Substitutions in a minibinder against a MarR family regulator

The target is a MarR family DNA-binding transcriptional regulator from Micrococcales, or possibly one domain of it: MTAHTDTAAQAVDPVTLWGQVIEGFQSTNKNLHREVAAAHALNAAEAEALLRLTCTPHQRMPMAELARQVAFSTGGFTKVADRLTNRGLVRRAPCPEDRRVVYLELTAEGRTTAGKVRDLVAETMTATFVDVLGPERAVVVAQAMADLHRSGIDRA

The starting design is a helical minibinder of 64 residues: MSRKLFEEMEEYFRHMVEEVRASGGDDPAKAAFLLNYLKRVFLDKGVSEEEIKEALEYFARKYL

Structure prediction before any mutation:
């Protein structure tokens, strides 16, 4: 049971430590996506999809790959793609090498919106993550989480 | 790394250069963001940190 804590007396309790990581992440990330939803009417998956598309050559990606990167099933991601398409932020495009592959590609309006989302994310994370922890600790946290992600890839 | 992965990584690097130049050519935060995304993509594809570093040094000389 994780509620049994005299935290000052327990230097390393992995259940307590992980709970603190989850609570810090969830509260901070929830605030971020509340800001994004208020400014741009995008939920977390939609915003993440736009940002990942800005990072790729030609600002397009196979839909299955994008679904995997934003941790959605392919079926669940279809709704995200449809909502972004209906808002004119992305379009579907054929893959010349394999007609069964469909790209999702940013429109000009999508590039503009993704840029504004990126700026808002940078501003919000500066205020609620970097400034709260200080830049040195923020870097340590980010590197630690990257190490955990990499370790999970190796187990797979 | 394979030639295909090297060419793909080069496309990501050129994308970063193009995006930074579109911002007026002096946006180190955007450059870092796009470069770090590149590194994560190719680490996830099994390219070693050393191979990525060597490739990025080559691309920097070629495009910067």
């Amino acid at each position: 049971m994780t509620a049994h804590t005299d935290t000052a007396a327990q230097a390393v309790d992995p259940v307590t430590l992980w709970g603190q990581v989850i609570e810090g992440f969830q509260s901070t990330n929830k605030n971020l996506h509340r800001e994004v939803a208020a400014a741009h009417a995008l939920n977390a998956a939609e915003a993440e999809a736009l940002l990942r598309l800005t990072c790729t050559p030609h600002q397009r990606m196979p839909m299955a790959e994008l679904a995997r990167q934003v941790a959605f099933s392919t079926g669940g991601f279809t709704k995200v793609a449809d909502r972004l398409t209906n808002r004119g932020l992305v379009r579907r495009a054929p893959c010349p090498e394999d007609r069964r592959v469909v790209y999702l590609e940013l429109t000009a309006e999508g590039r503009t919106t993704a840029g504004k989302v990126r700026d808002l994310v940078a501003e919000t994370m500066t205020a609620t993550f970097v400034d709260v922890l200080g830049p040195e600790r923020a870097v340590v946290v980010a590197q630690a989480m990257a190490d955990l992600h990499r370790s999970g890839i190796d187990r797979a | 790394m394979s030639r295909k992965l090297f060419e793909e990584m080069e496309e990501y690097f050129r994308h970063m250069v193009e995006e930074v130049r579109a911002s007026g050519g002096d946006d180190p935060a955007k450059a870092a963001f796009l470069l770090n995304y590149l590194k994560r993509v190719f680490l996830d594809k099994g390219v070693s940190e050393e191979e990525i570093k060597e490739a990025l040094e080559y691309f920097a000389r070629k495009y910067l």

The site centres on the end of a target helix, at Thr54 and Cys55, and the following loop, Thr56 to Gln59. From binder helix 1, Glu11, Tyr12 and His15 lie against this loop. From helix 2, Phe33, Leu34 and Tyr37 gather around target Cys55, while Asp44 meets target Ile153.

All structures and binding effects described here come from computational prediction, not from laboratory measurement. Each step modifies the parent, meaning the best design so far, and its substitutions are carried forward only if the variant improves on that parent.

Step 1. With E11F and Y12W in helix 1, predicted affinity is lower. In the parent, Glu11 rests against target Pro57, and Tyr12 against target Thr56 and Pro57. Aromatic rings often stack well on proline, but this variant cannot be placed reliably on the target. The larger side chains may crowd the loop, although their effects cannot be separated.

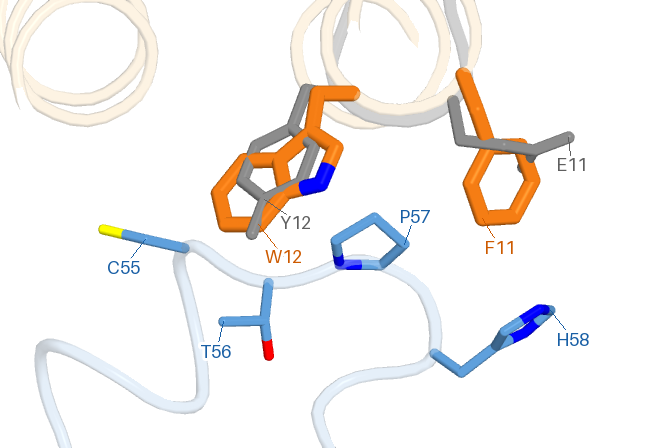
Y12W and E11F beside target Cys55, Thr56, Pro57 and His58, with old side chains in gray, new ones in orange and target residues in blue. Only one of the repeated predictions is pictured each time, with dashes for its possible hydrogen bonds; the text follows the consensus of the predictions, so the two can differ.

Step 2. F33Q, in helix 2, is predicted to be harmless but brings no gain. Phe33 lies against target Cys55 and Arg118, whereas Gln33 leaves the cysteine and hydrogen-bonds to the arginine. Elsewhere, binder Tyr37 reaches target Arg52, and binder Glu49 forms a salt bridge with target Arg150. The new contacts may offset the loss of the ring.

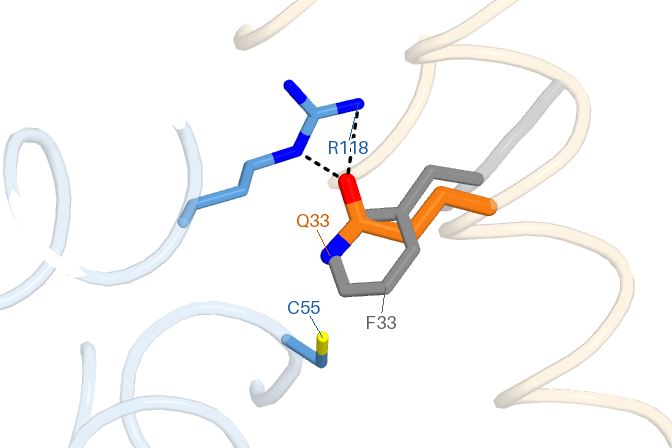
F33Q with target Cys55 and Arg118.

Step 3. Computed binding goes down sharply when E11N in helix 1 is combined with F33D and D44L in helix 2. The original residues touch target Pro57, Cys55 with Arg118, and Ile153, respectively; the variant has no dependable bound arrangement. A short, charged aspartate may be a poor cover for the cysteine, even with an arginine nearby, but any of the three changes could contribute.

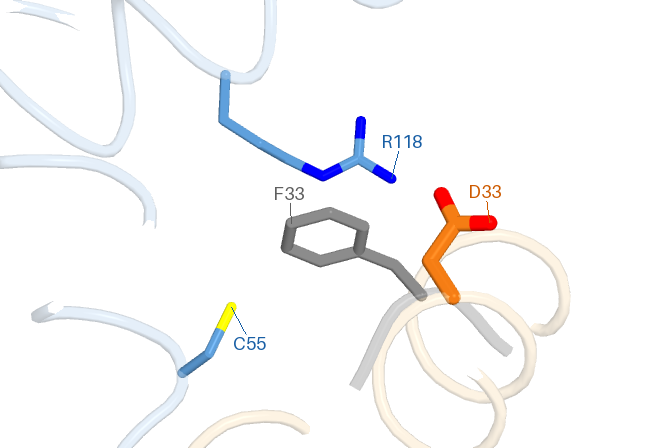
F33D near target Cys55 and Arg118, with the variant superimposed on the parent's pose.

Step 4. E49D, in helix 3, leaves predicted affinity about the same. Both the glutamate and the shorter aspartate only graze target Arg150, so the charge is preserved at a peripheral position. Binder Tyr37 gains contact with target Arg52 and binder Asp44 hydrogen-bonds to target His149, without evident benefit.

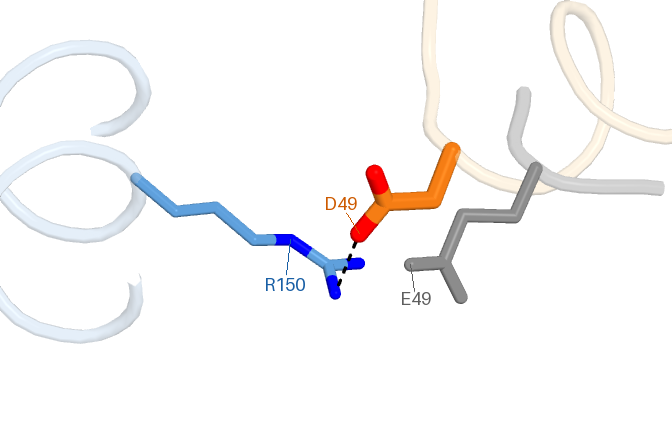
E49D with target Arg150.

Step 5. A variant carrying E11L, H15T and Y37R is far less likely to bind, by the model. In the parent, His15 hydrogen-bonds to the backbone of target Thr54 and nestles among target Cys55, Thr56, Pro57 and Gln59. Tyr37 touches target Cys55 and Thr56 and hydrogen-bonds to target Gln69. No trustworthy complex emerges for the variant, plausibly because helices 1 and 2 each lose a central ring.

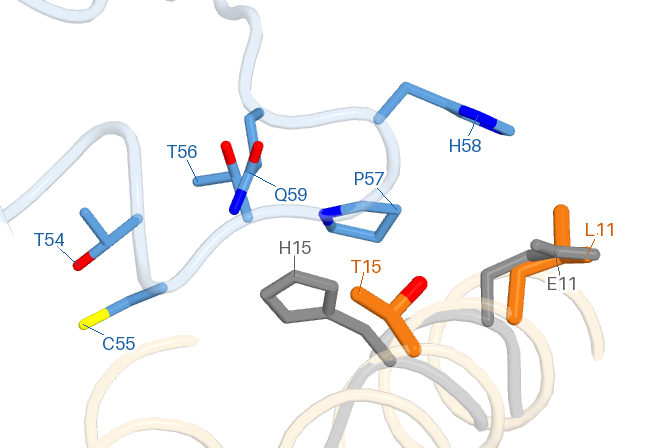
H15T and E11L against target Thr54 to Gln59, with the variant overlaid on the parent's pose.

Step 6. H15N together with F33S is expected to hurt greatly. The parent's histidine fits against the target loop and its phenylalanine spans target Cys55 and Arg118; with smaller polar replacements, the binder's placement becomes uncertain. Since glutamine is tolerated at position 33, losing His15 is a reasonable suspect, but serine may also be too short. The starting design remains the parent.

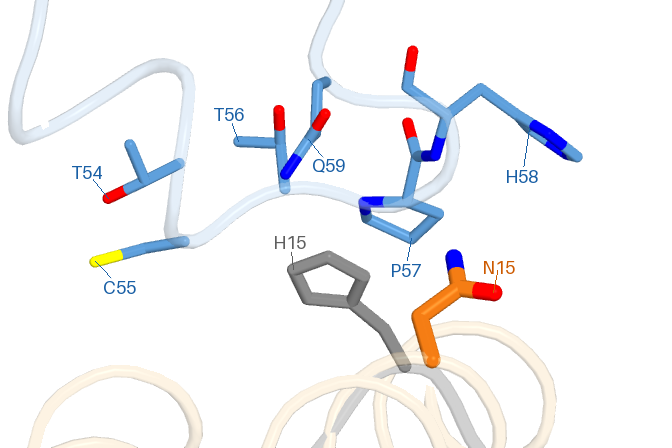
H15N against target Thr54 to Gln59, with the variant set onto the parent's pose.

Step 7. Predicted affinity is higher with L34F alone, and this variant becomes the parent. Leu34, in helix 2, touches only target Cys55, while Phe34 extends over target Thr54 as well. Binder Tyr37 also gains contact with target Arg52. That contact appears without benefit in steps 2 and 4, so fuller coverage of the target helix end by the broad ring is the likelier explanation.

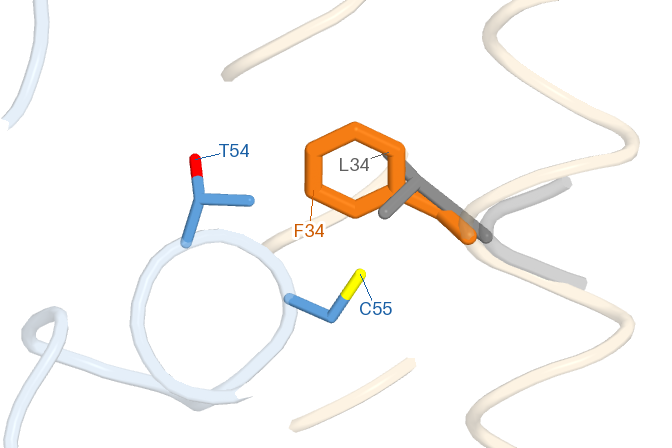
L34F with target Thr54 and Cys55.

Step 8. L38I makes no appreciable difference to computed binding. Neither leucine nor its isomer at this helix 2 position keeps a lasting contact with the target, and the exchange preserves size and hydrophobicity. Leu38 stays.

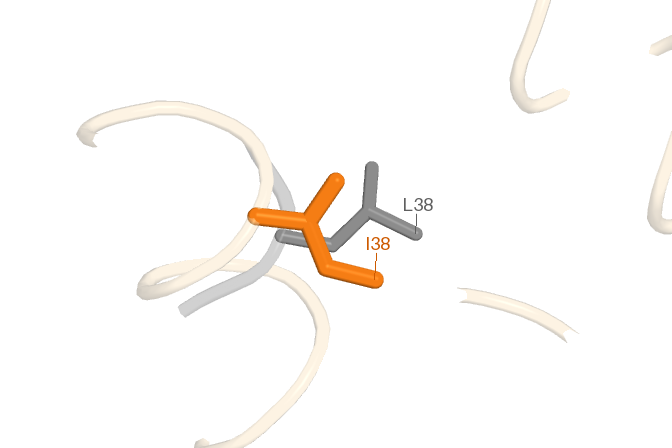
L38I, with no target residue near enough to be drawn.

Step 9. V41Y in helix 2 and E50Q in helix 3 are together predicted to be neutral and are not retained. Val41 does not engage the target, and the longer Tyr41 only brushes target Glu65 and Gln69. Position 50 stays off the interface. A close approach between the like charges of binder Arg40 and target Arg52 disappears, yet no net gain follows.

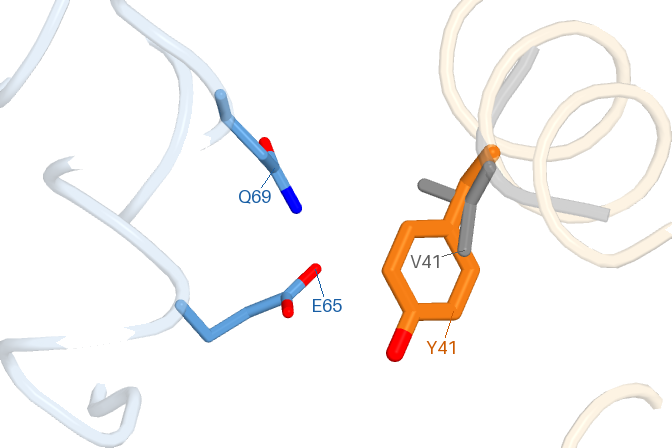
V41Y with target Glu65 and Gln69.

Step 10. Pairing M16F in helix 1 with E49D leaves computed binding essentially unchanged. Position 16 has no persistent target contact before or after. In this parent, Glu49 forms a salt bridge with target Arg150, which the shorter Asp49 loses. The bridge therefore seems to contribute little, as is common for ion pairs at an interface edge.

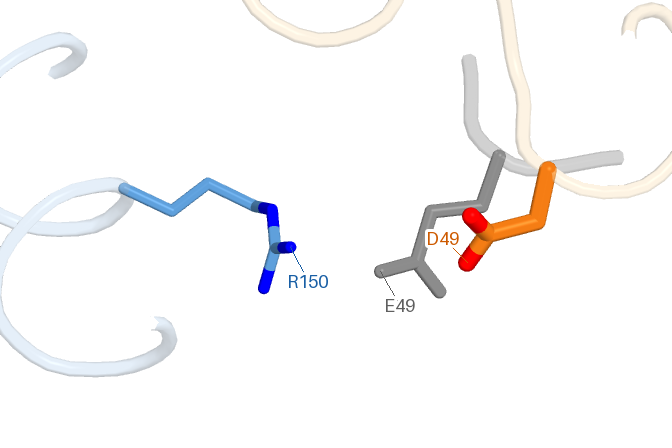
E49D shown alongside target Arg150.

Step 11. The combination of K4P, F33Y and F34Q is predicted to be harmful. Phe33 in the parent contacts target Leu51, Cys55 and Arg118, but Tyr33 keeps only the cysteine. Gln34 merely skims target Thr54 and Cys55, which Phe34 covers, and binder Glu19 loses a salt bridge with target Arg111. Looser packing is a plausible cause, although Pro4, away from the interface, could also disturb helix 1.

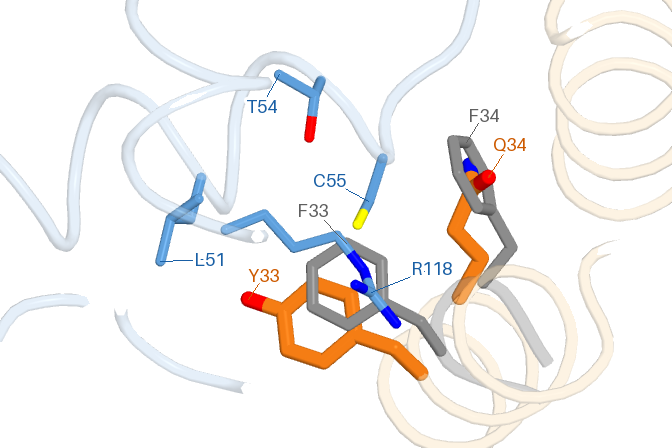
F33Y and F34Q with target Leu51, Thr54, Cys55 and Arg118.

Step 12. With F34H and E50Q, the design is about as likely to bind as the parent, by the model. His34 keeps the contact with target Cys55 but gives up target Thr54, and position 50 again makes none. This suggests that a flat ring at position 34 matters more than the threonine contact itself.

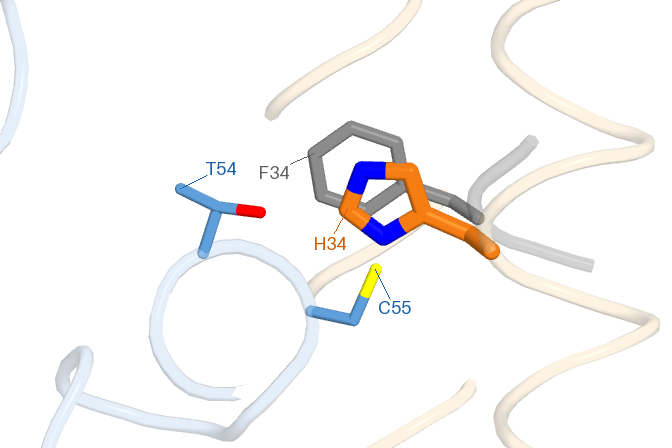
F34H with target Thr54 and Cys55.

Step 13. F33L is expected neither to help nor to hurt. Leu33 retains target Cys55 and Arg118 but loses target Leu51, while binder Tyr37 gains a hydrogen bond to target Thr56. As in step 2, position 33 appears not to require an aromatic ring. The parent keeps Phe33.

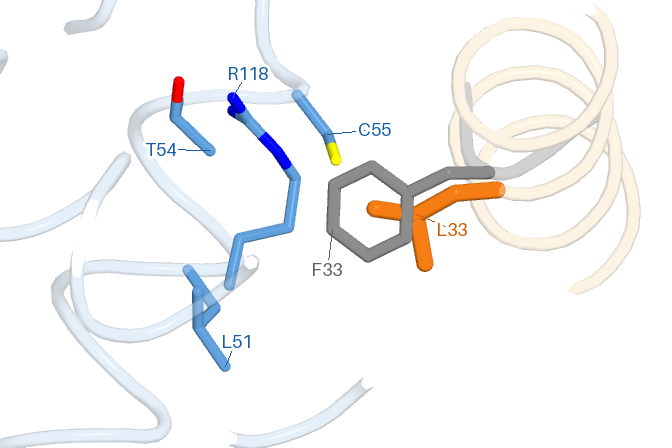
F33L with target Leu51, Thr54, Cys55 and Arg118.

Step 14. Computed binding goes down with K30R and Y37R, both in helix 2. Lys30 has only glancing contact with target Arg118; Arg30 forms a salt bridge with target Asp119 but sits close to that positive arginine. Tyr37 lies against target Arg52 and Cys55 and hydrogen-bonds to target Gln69. Arg37 keeps the cysteine and pairs with target Glu48, but loses the hydrogen bond and brings its charge near target Arg52. Repulsion and the missing ring may outweigh the new salt bridges.

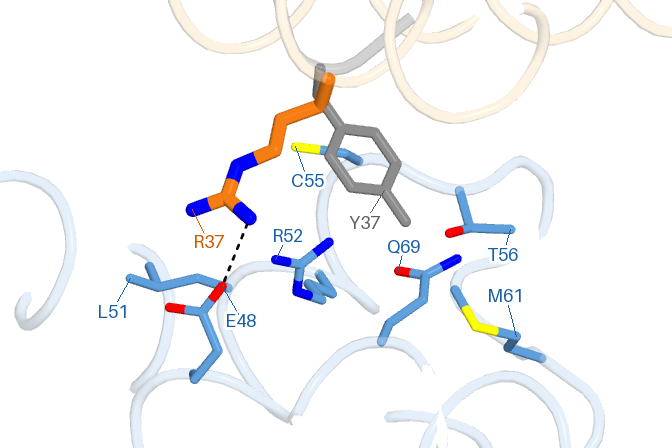
Y37R among target Glu48, Leu51, Arg52, Cys55 and Gln69.

Step 15. Y12F, H15V and D44V together give lower predicted affinity. Phe12 preserves the tyrosine's contacts with target Thr56 and Pro57. His15 in this parent hydrogen-bonds to the backbone of target Thr54 and Thr56, which a valine side chain cannot do, and Val15 touches only target Cys55 and Pro57. Val44 loses the aspartate's hydrogen bond to target His149 and most of its contact with target Ile153. New contacts from binder Glu19 to target Gln59 and binder Tyr37 to target Thr56 apparently fail to compensate.

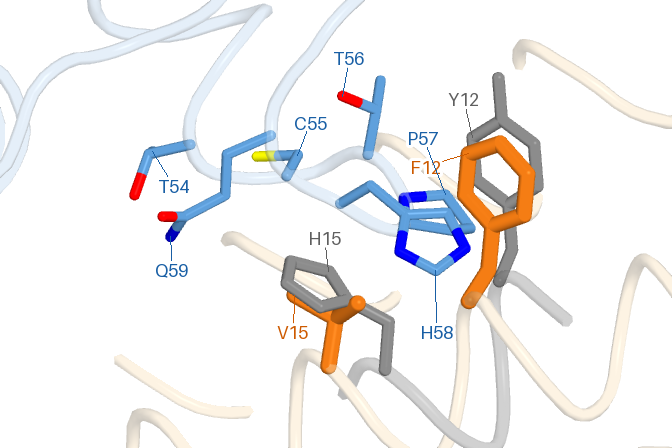
H15V and Y12F against target Thr54 to Gln59.

Step 16. F34Y with R40E, both in helix 2, is predicted to be helpful, and the pair is carried forward. Tyr34 keeps a ring on target Cys55, though it loses target Thr54. Arg40 sits near the like charge of target Arg52, whereas Glu40 forms a salt bridge with it. Turning repulsion into attraction is a plausible source of the gain, but neither substitution is tested alone.

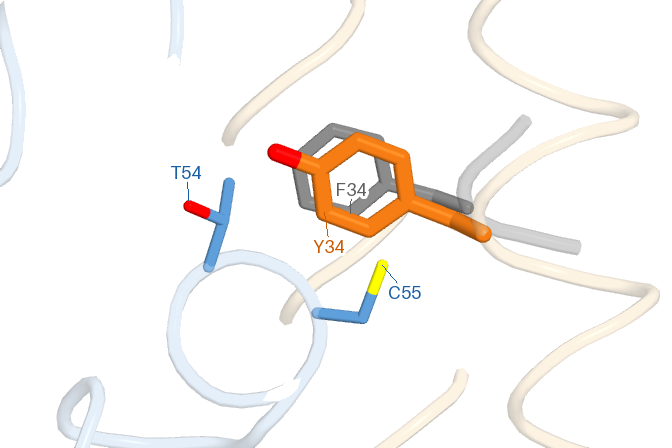
F34Y with target Thr54 and Cys55.

Step 17. With E40R, V41Y and D44I in helix 2, computed binding goes up, and all three are kept. The restored Arg40 is again near target Arg52, but now forms a salt bridge with target Glu48. Where Val41 only grazes target Gln69, Tyr41 lies against target Met61, Glu65 and Gln69, with a backbone hydrogen bond to that glutamine. Ile44 also meets the glutamine, whereas Asp44 has no stable contact in this parent. Binder Tyr37 trades target Gln69 for a hydrogen bond to target Glu48, and binder Lys30 settles against target Arg118 despite their like charges. The added packing may explain the gain, but V41Y brings none in step 9, so any contribution from it probably depends on its neighbours.

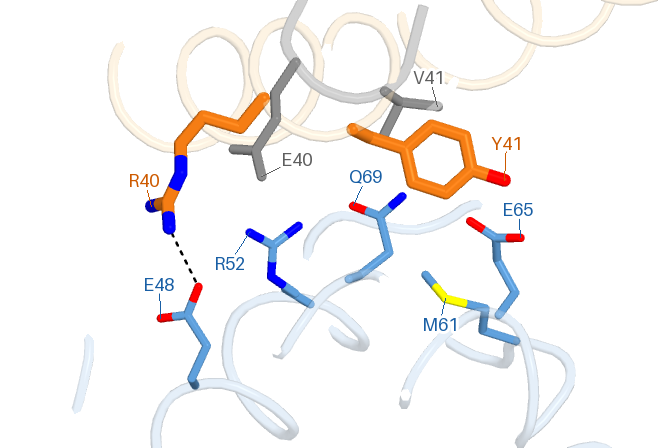
V41Y and E40R with target Glu48, Arg52, Met61, Glu65 and Gln69.

The best design overall is the product of step 17, which differs from the start by L34Y, V41Y and D44I. Its predicted affinity is far higher than that of the starting design, and its interface is modelled with confidence.

Final sequence: MSRKLFEEMEEYFRHMVEEVRASGGDDPAKAAFYLNYLKRYFLIKGVSEEEIKEALEYFARKYL

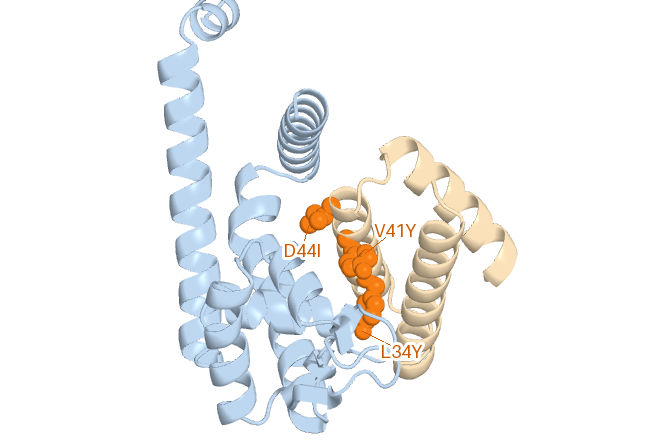
The whole final complex, with the target in pale blue, the binder in pale orange and the side chains changed by L34Y, V41Y and D44I as orange spheres.

Against this target, the predictions favor a binder that encloses target Cys55 and follows the adjoining loop. On helix 1, Glu11 and Tyr12 rest on target Pro57, while His15 combines close packing with hydrogen bonds to the target backbone. Every variant lacking His15 or Tyr37 is predicted to bind less well, although each carries other substitutions too. On helix 2, an aromatic ring at position 34 has the most direct support, and Tyr37 supplies both a broad face and a hydrogen-bonding group. Position 33 accepts phenylalanine, leucine or glutamine.

Farther along helix 2, the predictions favor Tyr41 and Ile44 around target Gln69, in the company of Arg40. Either charge at position 40 can find a partner, target Glu48 or Arg52, depending on context. The changes tried at binder positions 16, 38, 49 and 50 make little difference. On the evidence of combined substitutions, the features to avoid are bulkier rings at both 11 and 12, short polar residues at 33, glutamine at 34, and arginines at 30 and 37, next to the target's own positive charges.